The target was an ECF subfamily RNA polymerase sigma-70 factor from Paenibacillus: MKGTAVPSEKNEMRDASKSLSFGEKTEILKRYEAFSYQIAHYLLQEERAAQSAAEGALLELYRSEEFFRLTAIQKGEYVRKVSMKHALLVRRQADTSRMRA

The starting binder was a nanobody: QVQLQESGGGLVQAGGSLRLSCAASGTEINYRLMGWYRQAPGKEREFVAAITSTGLAHYADSVKGRFTISRDNAKNTVYLQMNSLKPEDTAVYYCAVIRFRFSVLRAVDYWGQGTQVTVSS

Folding the sequences together gives this model.
């Protein structure tokens, strides 16, 4: 499909089994940093918790080889799901610590 | 003021184990990305492990399978369990509050004072 880096990635097809470099992954993930935070903040309504959830989400995305192979539209949906998951984990962990201690 | 105080370092024989603790004060760590770094003589400080607020851990390749990072938010404390220690693990170990932002990757907001780990053969 249309990928601005398609010619470069096509030239590296024999190395397709190798993961992206740190810098390449970083440039892609920068596009989603604010979006991840917005999703987490919507769910948590508290800045520190939202930052924590967004950091967890971005770390998970960084480790995911599947994420980096998605189209831009698919990446956005993937980020939404992962960010929502981490926001819920942060909320549940805070609730568990408060209630059962 | 945020302070990080490590403990649990010492001298241990190769193959042995140590557990490092990092007690935080001046901030609650429950929303913080926490980690451990180490610095061997003559080398730059290097990443060892990090743990998110929800328990997702990431390790340097050199320690995977041997070291385990964990946290106890109620005690405001982070741990590093170090098993199967090798002489090359000899270093000063630092606890850190890490900021994971792609515009400022590997930024450390606060450093601990460090604890010496020495692994003899």
């Amino acid at each position: 499909m249309k990928g601005t880096a398609v010619p470069s990635e096509k030239n590296e097809m024999r190395d397709a089994s190798k993961s992206l470099s740190f810098g390449e992954k970083t440039e892609i993930l920068k596009r989603y940093e604010a979006f991840s935070y917005q999703i987490a903040h919507y769910l948590l309504q508290e800045e520190r918790a939202a930052q924590s959830a967004a950091e967890g989400a971005l770390l998970e995305l960084y480790r995911s080889e599947e994420f980096f192979r998605l189209t831009a539209i698919q990446k956005g949906e993937y980020v939404r799901k992962v960010s929502m998951k981490h926001a819920l984990l942060v909320r549940r962990q805070a609730d568990t610590s408060r209630m059962r201690a | 003021q945020v302070q990080l105080q490590e403990s649990g370092g010492g001298l241990v024989q190769a193959g042995g184990s140590l557990r490092l603790s990092c007690a935080a004060s001046g901030t609650e760590i429950n929303y913080r990305l926490m980690g451990w770094y180490r610095q061997a003589p003559g080398k730059e400080r290097e990443f060892v492990a990090a743990i998110t607020s929800t328990g997702l851990a990431h390790y340097a390749d050199s320690v995977k399978g041997r070291f385990t990072i964990s946290r106890d938010n109620a005690k405001n404390t982070v741990y590093l369990q170090m098993n199967s220690l090798k002489p090359e693990d000899t270093a000063v170990y630092y606890c850190a509050v890490i900021r994971f932002r792609f515009s400022v990757l590997r930024a450390v907001d606060y450093w601990g004072q460090g604890t010496q780990v020495t692994v003899s053969s």

Numbering runs sequentially along each chain, with no antibody scheme. The site lay on target helices, where greasy residues such as F22, L58, L59 and Y62 sat among charged ones such as E33, E55 and R63. Initially, the nanobody's CDR1 loop met the target around R48, CDR2 reached from L59 to V90, and CDR3 covered F22 through K30 and the area near L58. All structures here were modelled, and all effects on binding were predicted from those models rather than measured. Each trial modified the baseline, the best design so far.

The first trial, T52S/L56V, was expected to give a stronger binder and became the baseline. Both CDR2 residues kept their partners: position 52 grazed target G56 and L59, and position 56 rested against L59 and E60. Nearby, binder T54 left target V90 but gained a hydrogen bond to H86, while binder H58 reached target Y62. Smaller side chains may have let the loop settle, though neither swap was tested alone.

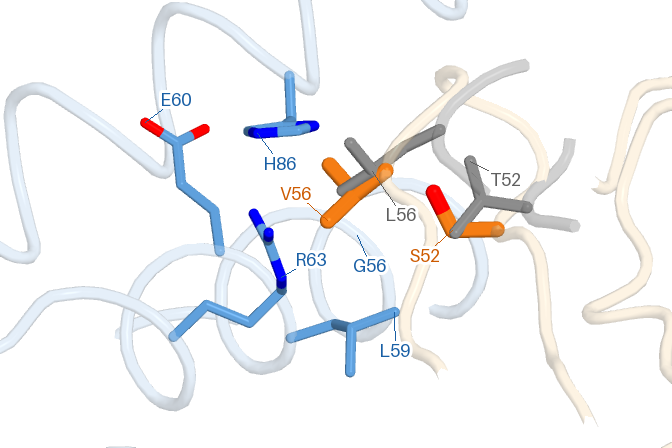
L56V and T52S near target G56, L59 and E60, with old side chains gray, new ones orange and target residues blue. Dashes in these pictures mark polar contacts in a single prediction; some don't hold up in repeat predictions, and the text doesn't count them.

With F100Y/R101I in CDR3, the prediction was a weaker binder. F100 had lain against target E55 and L58, with a backbone hydrogen bond to E55, whereas tyrosine found no lasting contact. I101 traded arginine's faint touch on target E33 for packing against L59, apparently too little compensation.

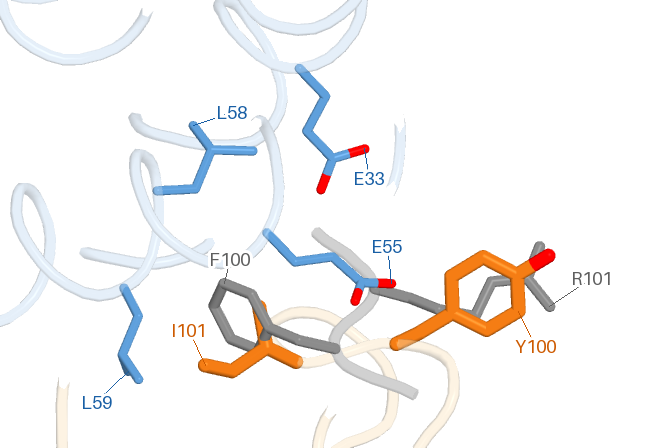
F100Y and R101I beside target E33, E55, L58 and L59.

F102W left predicted binding about the same and was not kept. This CDR3 phenylalanine had touched target K30 and E33 and made a backbone hydrogen bond to E33. Tryptophan, despite its larger ring, retained only the packing against E33.

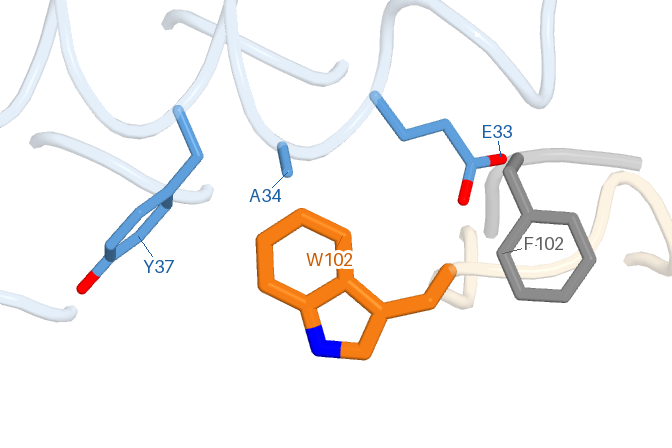
F102W near target E33, A34 and Y37, with the old binder overlaid on the new pose.

Y31S, in CDR1, was expected to make a weaker binder. Tyrosine had spread across target R48, A49, S52 and V90, its backbone hydrogen bonding to S52. Serine only brushed target S52 and E55, probably being too small to cover that surface.

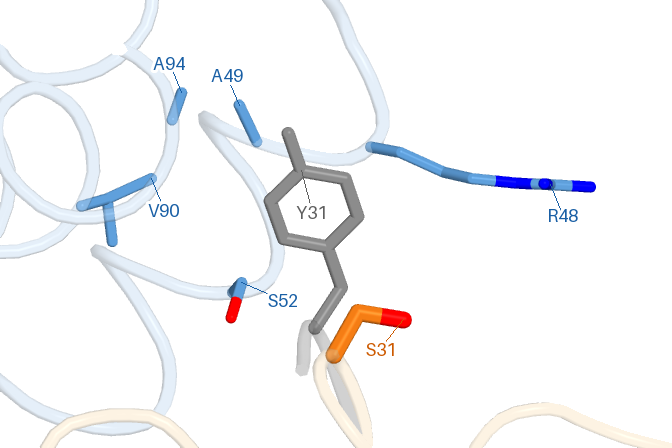
Y31S with target R48, A49, S52 and V90.

The CDR2 pair T54V/V56T came out as a much weaker predicted binder. T54 had contacted target H86 and L89, and V56 had met target L59 and E60. The variant could not be placed reliably, leaving no new contacts to compare.

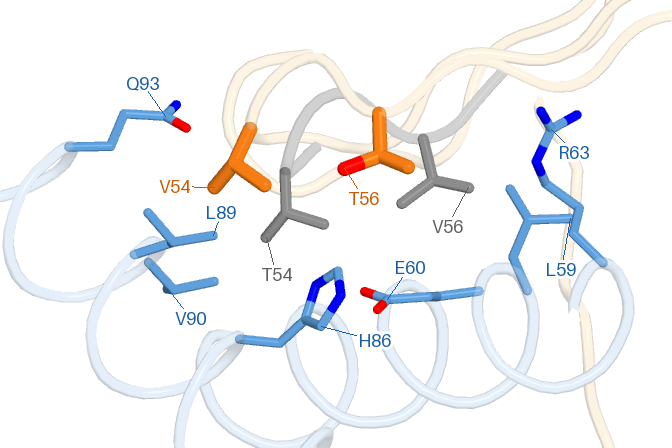
T54V and V56T with target L59, E60, H86 and L89.

T54V alone was also expected to be a much weaker binder, again with an uncertain placement. Valine resembles threonine in shape but lacks its hydroxyl, so losing the hydrogen bond to target H86 was a plausible cause.

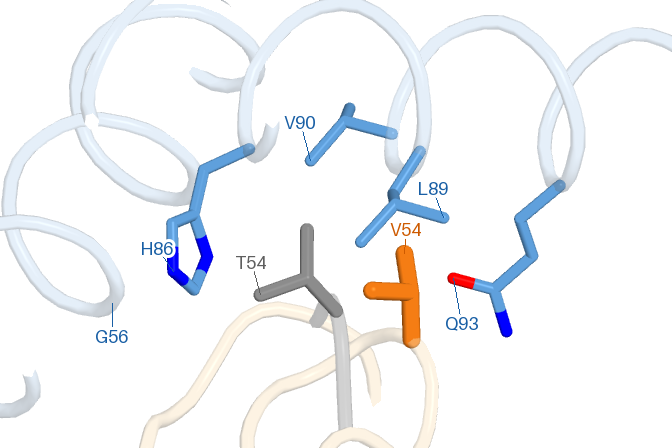
T54V near target H86, L89 and V90.

T54Y was expected to be a much stronger binder and became the baseline. Tyrosine preserved the hydrogen bond to target H86 and the contact with L89, while adding target S52, A53, V90 and Q93. Set beside valine, this suggested a site that rewarded a hydrogen bonding group, especially on a broad ring. The nanobody also shifted, bringing its F47 and Y59 to target R63 and costing its Y31 much of its packing.

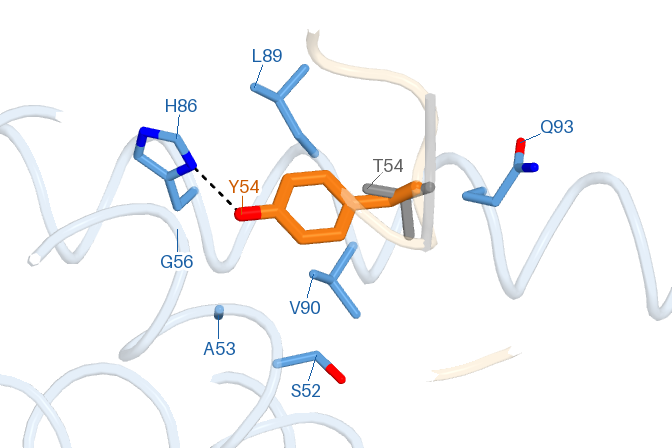
T54Y among target S52, A53, H86, V90 and Q93, with the old binder overlaid on the new pose.

Next, A57T/V104F gave a weaker predicted binder. Neither CDR2 position 57 nor CDR3 position 104 held a steady target contact before or after. Binder F100 lost its backbone hydrogen bond to target E55, hinting at an indirect effect.

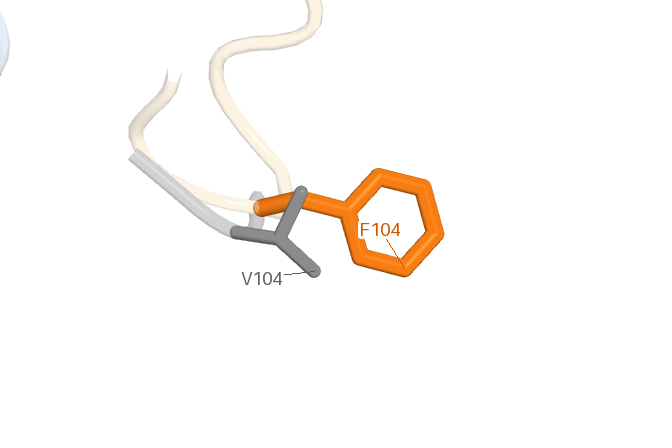
V104F, with no target residue close enough to draw.

On its own, V104F was expected to be a much weaker binder. The ring found no stable partner, binder F100 again lost its bond to target E55, and binder F102 stopped packing against target E33. The added bulk may have disturbed CDR3, outweighing a new salt bridge from binder R99 to target E55.

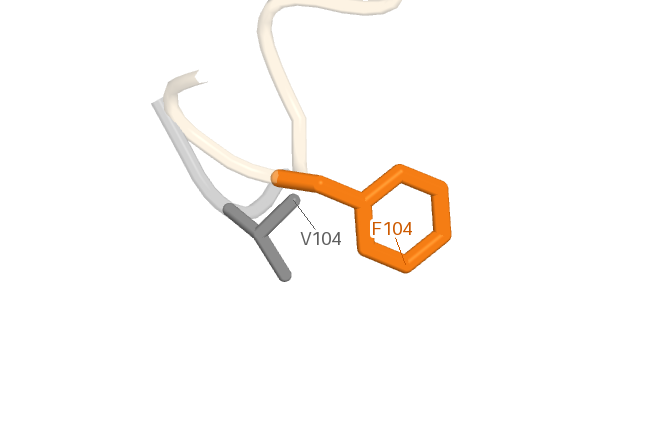
The single swap V104F, with no target residue within drawing range.

For Y31Q, the expectation was a weaker binder. Glutamine leaned on target R48 as tyrosine had, so local contacts did not explain the drop. Farther away, the backbone bond between binder F100 and target E55 disappeared, which may have contributed.

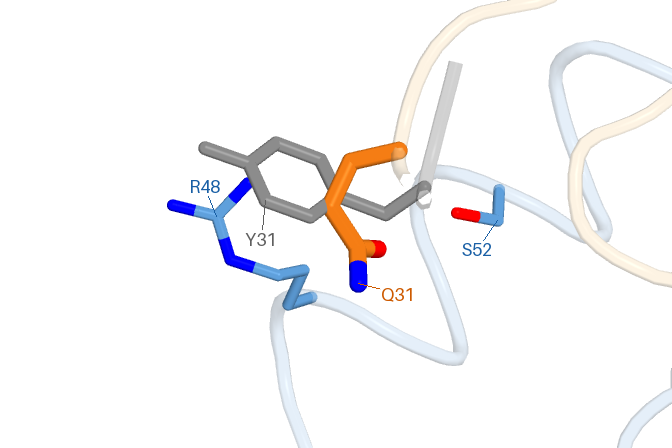
Y31Q beside target R48 and S52.

A57T alone was expected to bind about as well as the baseline, which stayed in place. Neither alanine nor threonine engaged the target steadily. This pointed to V104F as the liability in the earlier pair.

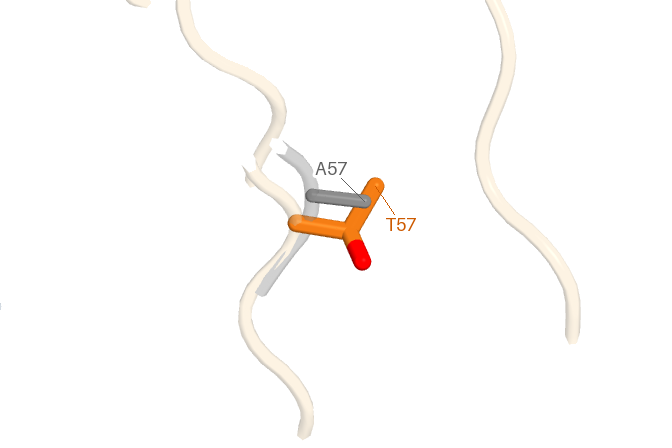
A57T, with no target residue near enough to show.

H58V produced a stronger predicted binder and was carried forward. In CDR2, histidine had touched target L59 and E60, whereas valine nestled against L59, Y62 and R63. A compact hydrophobic group probably suited the leucine, the aromatic ring and arginine's carbon stem. The pose moved too: binder framework residue F47 went from target R63 to F22, and binder Y54 and V56 closed onto target G56.

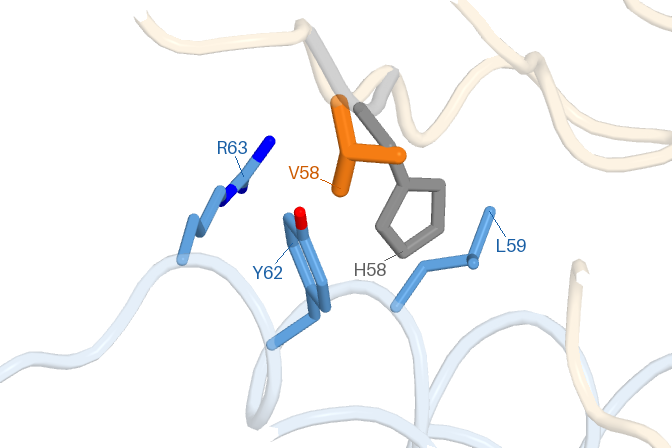
H58V against target L59, Y62 and R63, with the old binder overlaid on the new pose.

Tried on this baseline, V104F left expected binding essentially unchanged and was not adopted. V104 now lay against target T26, L29 and K30, and phenylalanine added L58, L59 and Y62. The new pose seemed to accommodate a previously costly ring, although the extra contacts brought no advantage.

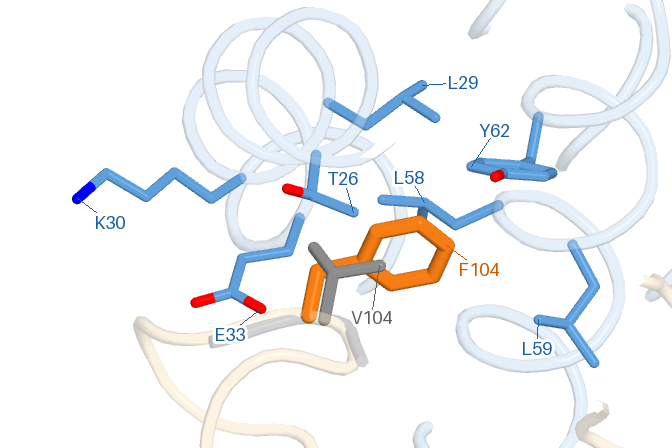
V104F among target T26, L29, K30, L58, L59 and Y62.

L105W was expected to yield a much weaker binder. This CDR3 leucine had fitted against target F22, L59 and Y62. Tryptophan kept those partners and added T26, L29 and L58, so contacts alone did not explain the loss. Crowding was one possibility.

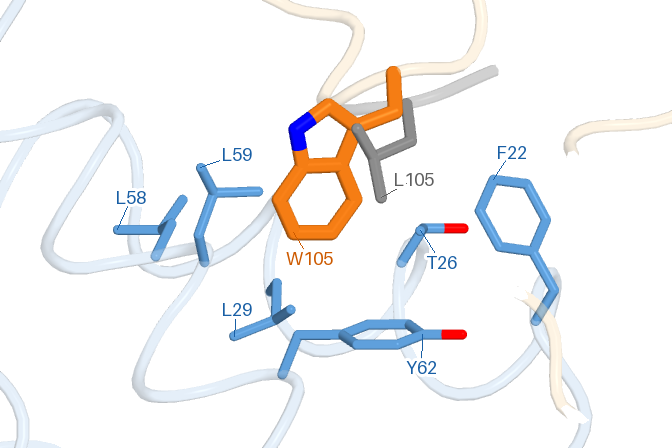
L105W with target F22, T26, L29, L58, L59 and Y62.

A much weaker binder was also predicted for L105Q. Glutamine left leucine's hydrophobic patch and merely skimmed target K30, while the nanobody shifted away from target G56 and L29. A polar amide was probably a poor match for such a greasy spot.

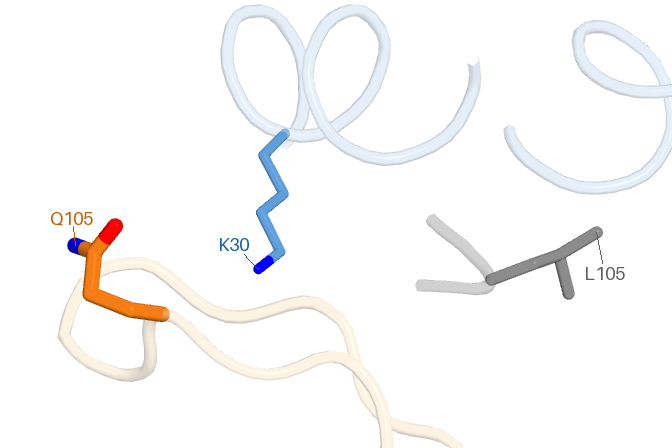
L105Q near target K30, with the old binder overlaid on the new pose.

Back in CDR2, I51G/V56A was expected to be a far weaker binder. Position 51 only grazed target L59 either way, but alanine gave up valine's packing against target G56 and L59. The pose changed and CDR3 lost contacts too. Either reduced surface at 56 or a loop loosened by glycine could have been responsible.

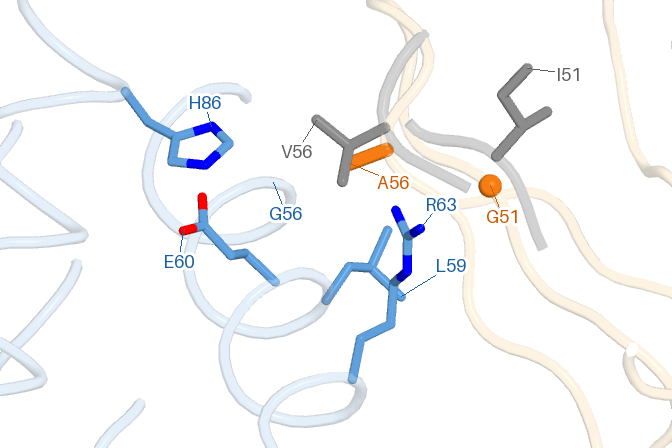
V56A and I51G near target G56, L59 and H86.

V58F/R106I made for a much weaker predicted binder. F58 retained target L59 and R63 but exchanged Y62 for G56 and E60 as the pose shifted. In CDR3, R106 had rested on target F22 and T26, while isoleucine scarcely reached L59. The two effects could not be separated.

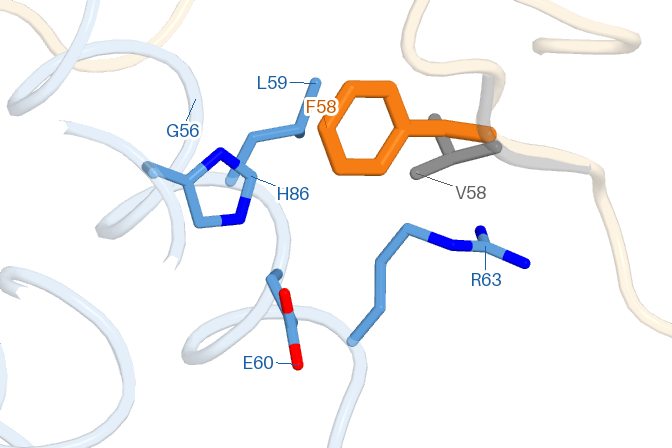
V58F beside target G56, L59, E60 and R63, with the old binder overlaid on the new pose.

With L33G/R101N, a much weaker binder was expected. In CDR1, glycine replaced leucine's contact on target L59 with a backbone hydrogen bond to E55. Position 101 stayed marginally in touch with target E33, and binder V104 lost target T26 and K30. Removing hydrophobic support may have mattered, but neither swap was isolated.

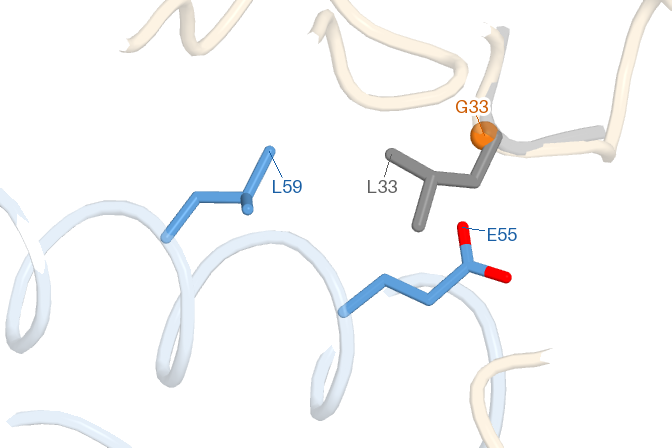
L33G next to target E55 and L59.

The best design overall carried T52S/T54Y/L56V/H58V and was expected to be a much stronger binder than the start, with a confidently modelled interface: QVQLQESGGGLVQAGGSLRLSCAASGTEINYRLMGWYRQAPGKEREFVAAISSYGVAVYADSVKGRFTISRDNAKNTVYLQMNSLKPEDTAVYYCAVIRFRFSVLRAVDYWGQGTQVTVSS

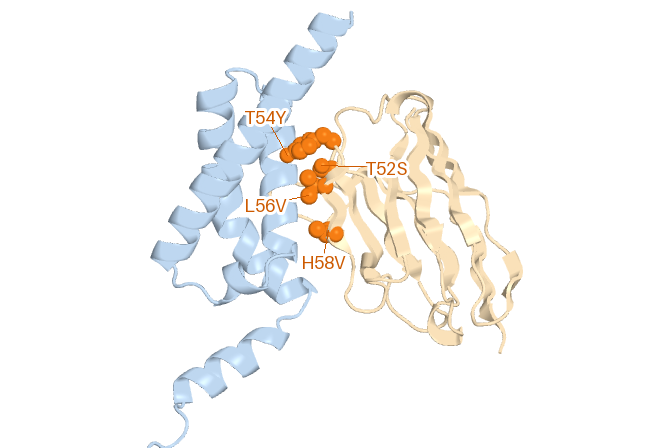
The whole final complex, with the target pale blue, the binder pale orange and side chains that differ from the start as orange spheres.

Against this target, the predictions favored a CDR2 with tyrosine at 54, covering target S52, A53, G56 and V90 while hydrogen bonding to H86. They also favored compact hydrophobic residues around target L59: valine at binder 58, alongside V56 and L33, although the evidence for those two came from paired swaps. In CDR1, tyrosine at 31, near target R48, fared better than serine or glutamine.

In CDR3, the preferred design placed F100 against target E55 and L58, the F102 backbone at target E33, V104 against target T26, L29 and K30, and R106 on target F22 and T26. Binder position 105 did best with a medium-sized hydrophobic side chain, leucine, against target F22, L59 and Y62. The predictions argued against valine at 54, a bulky or polar replacement at 105, and the pairs that introduced glycine at 33 or 51. Larger rings in CDR3 never improved predicted binding, even when they touched more of the target.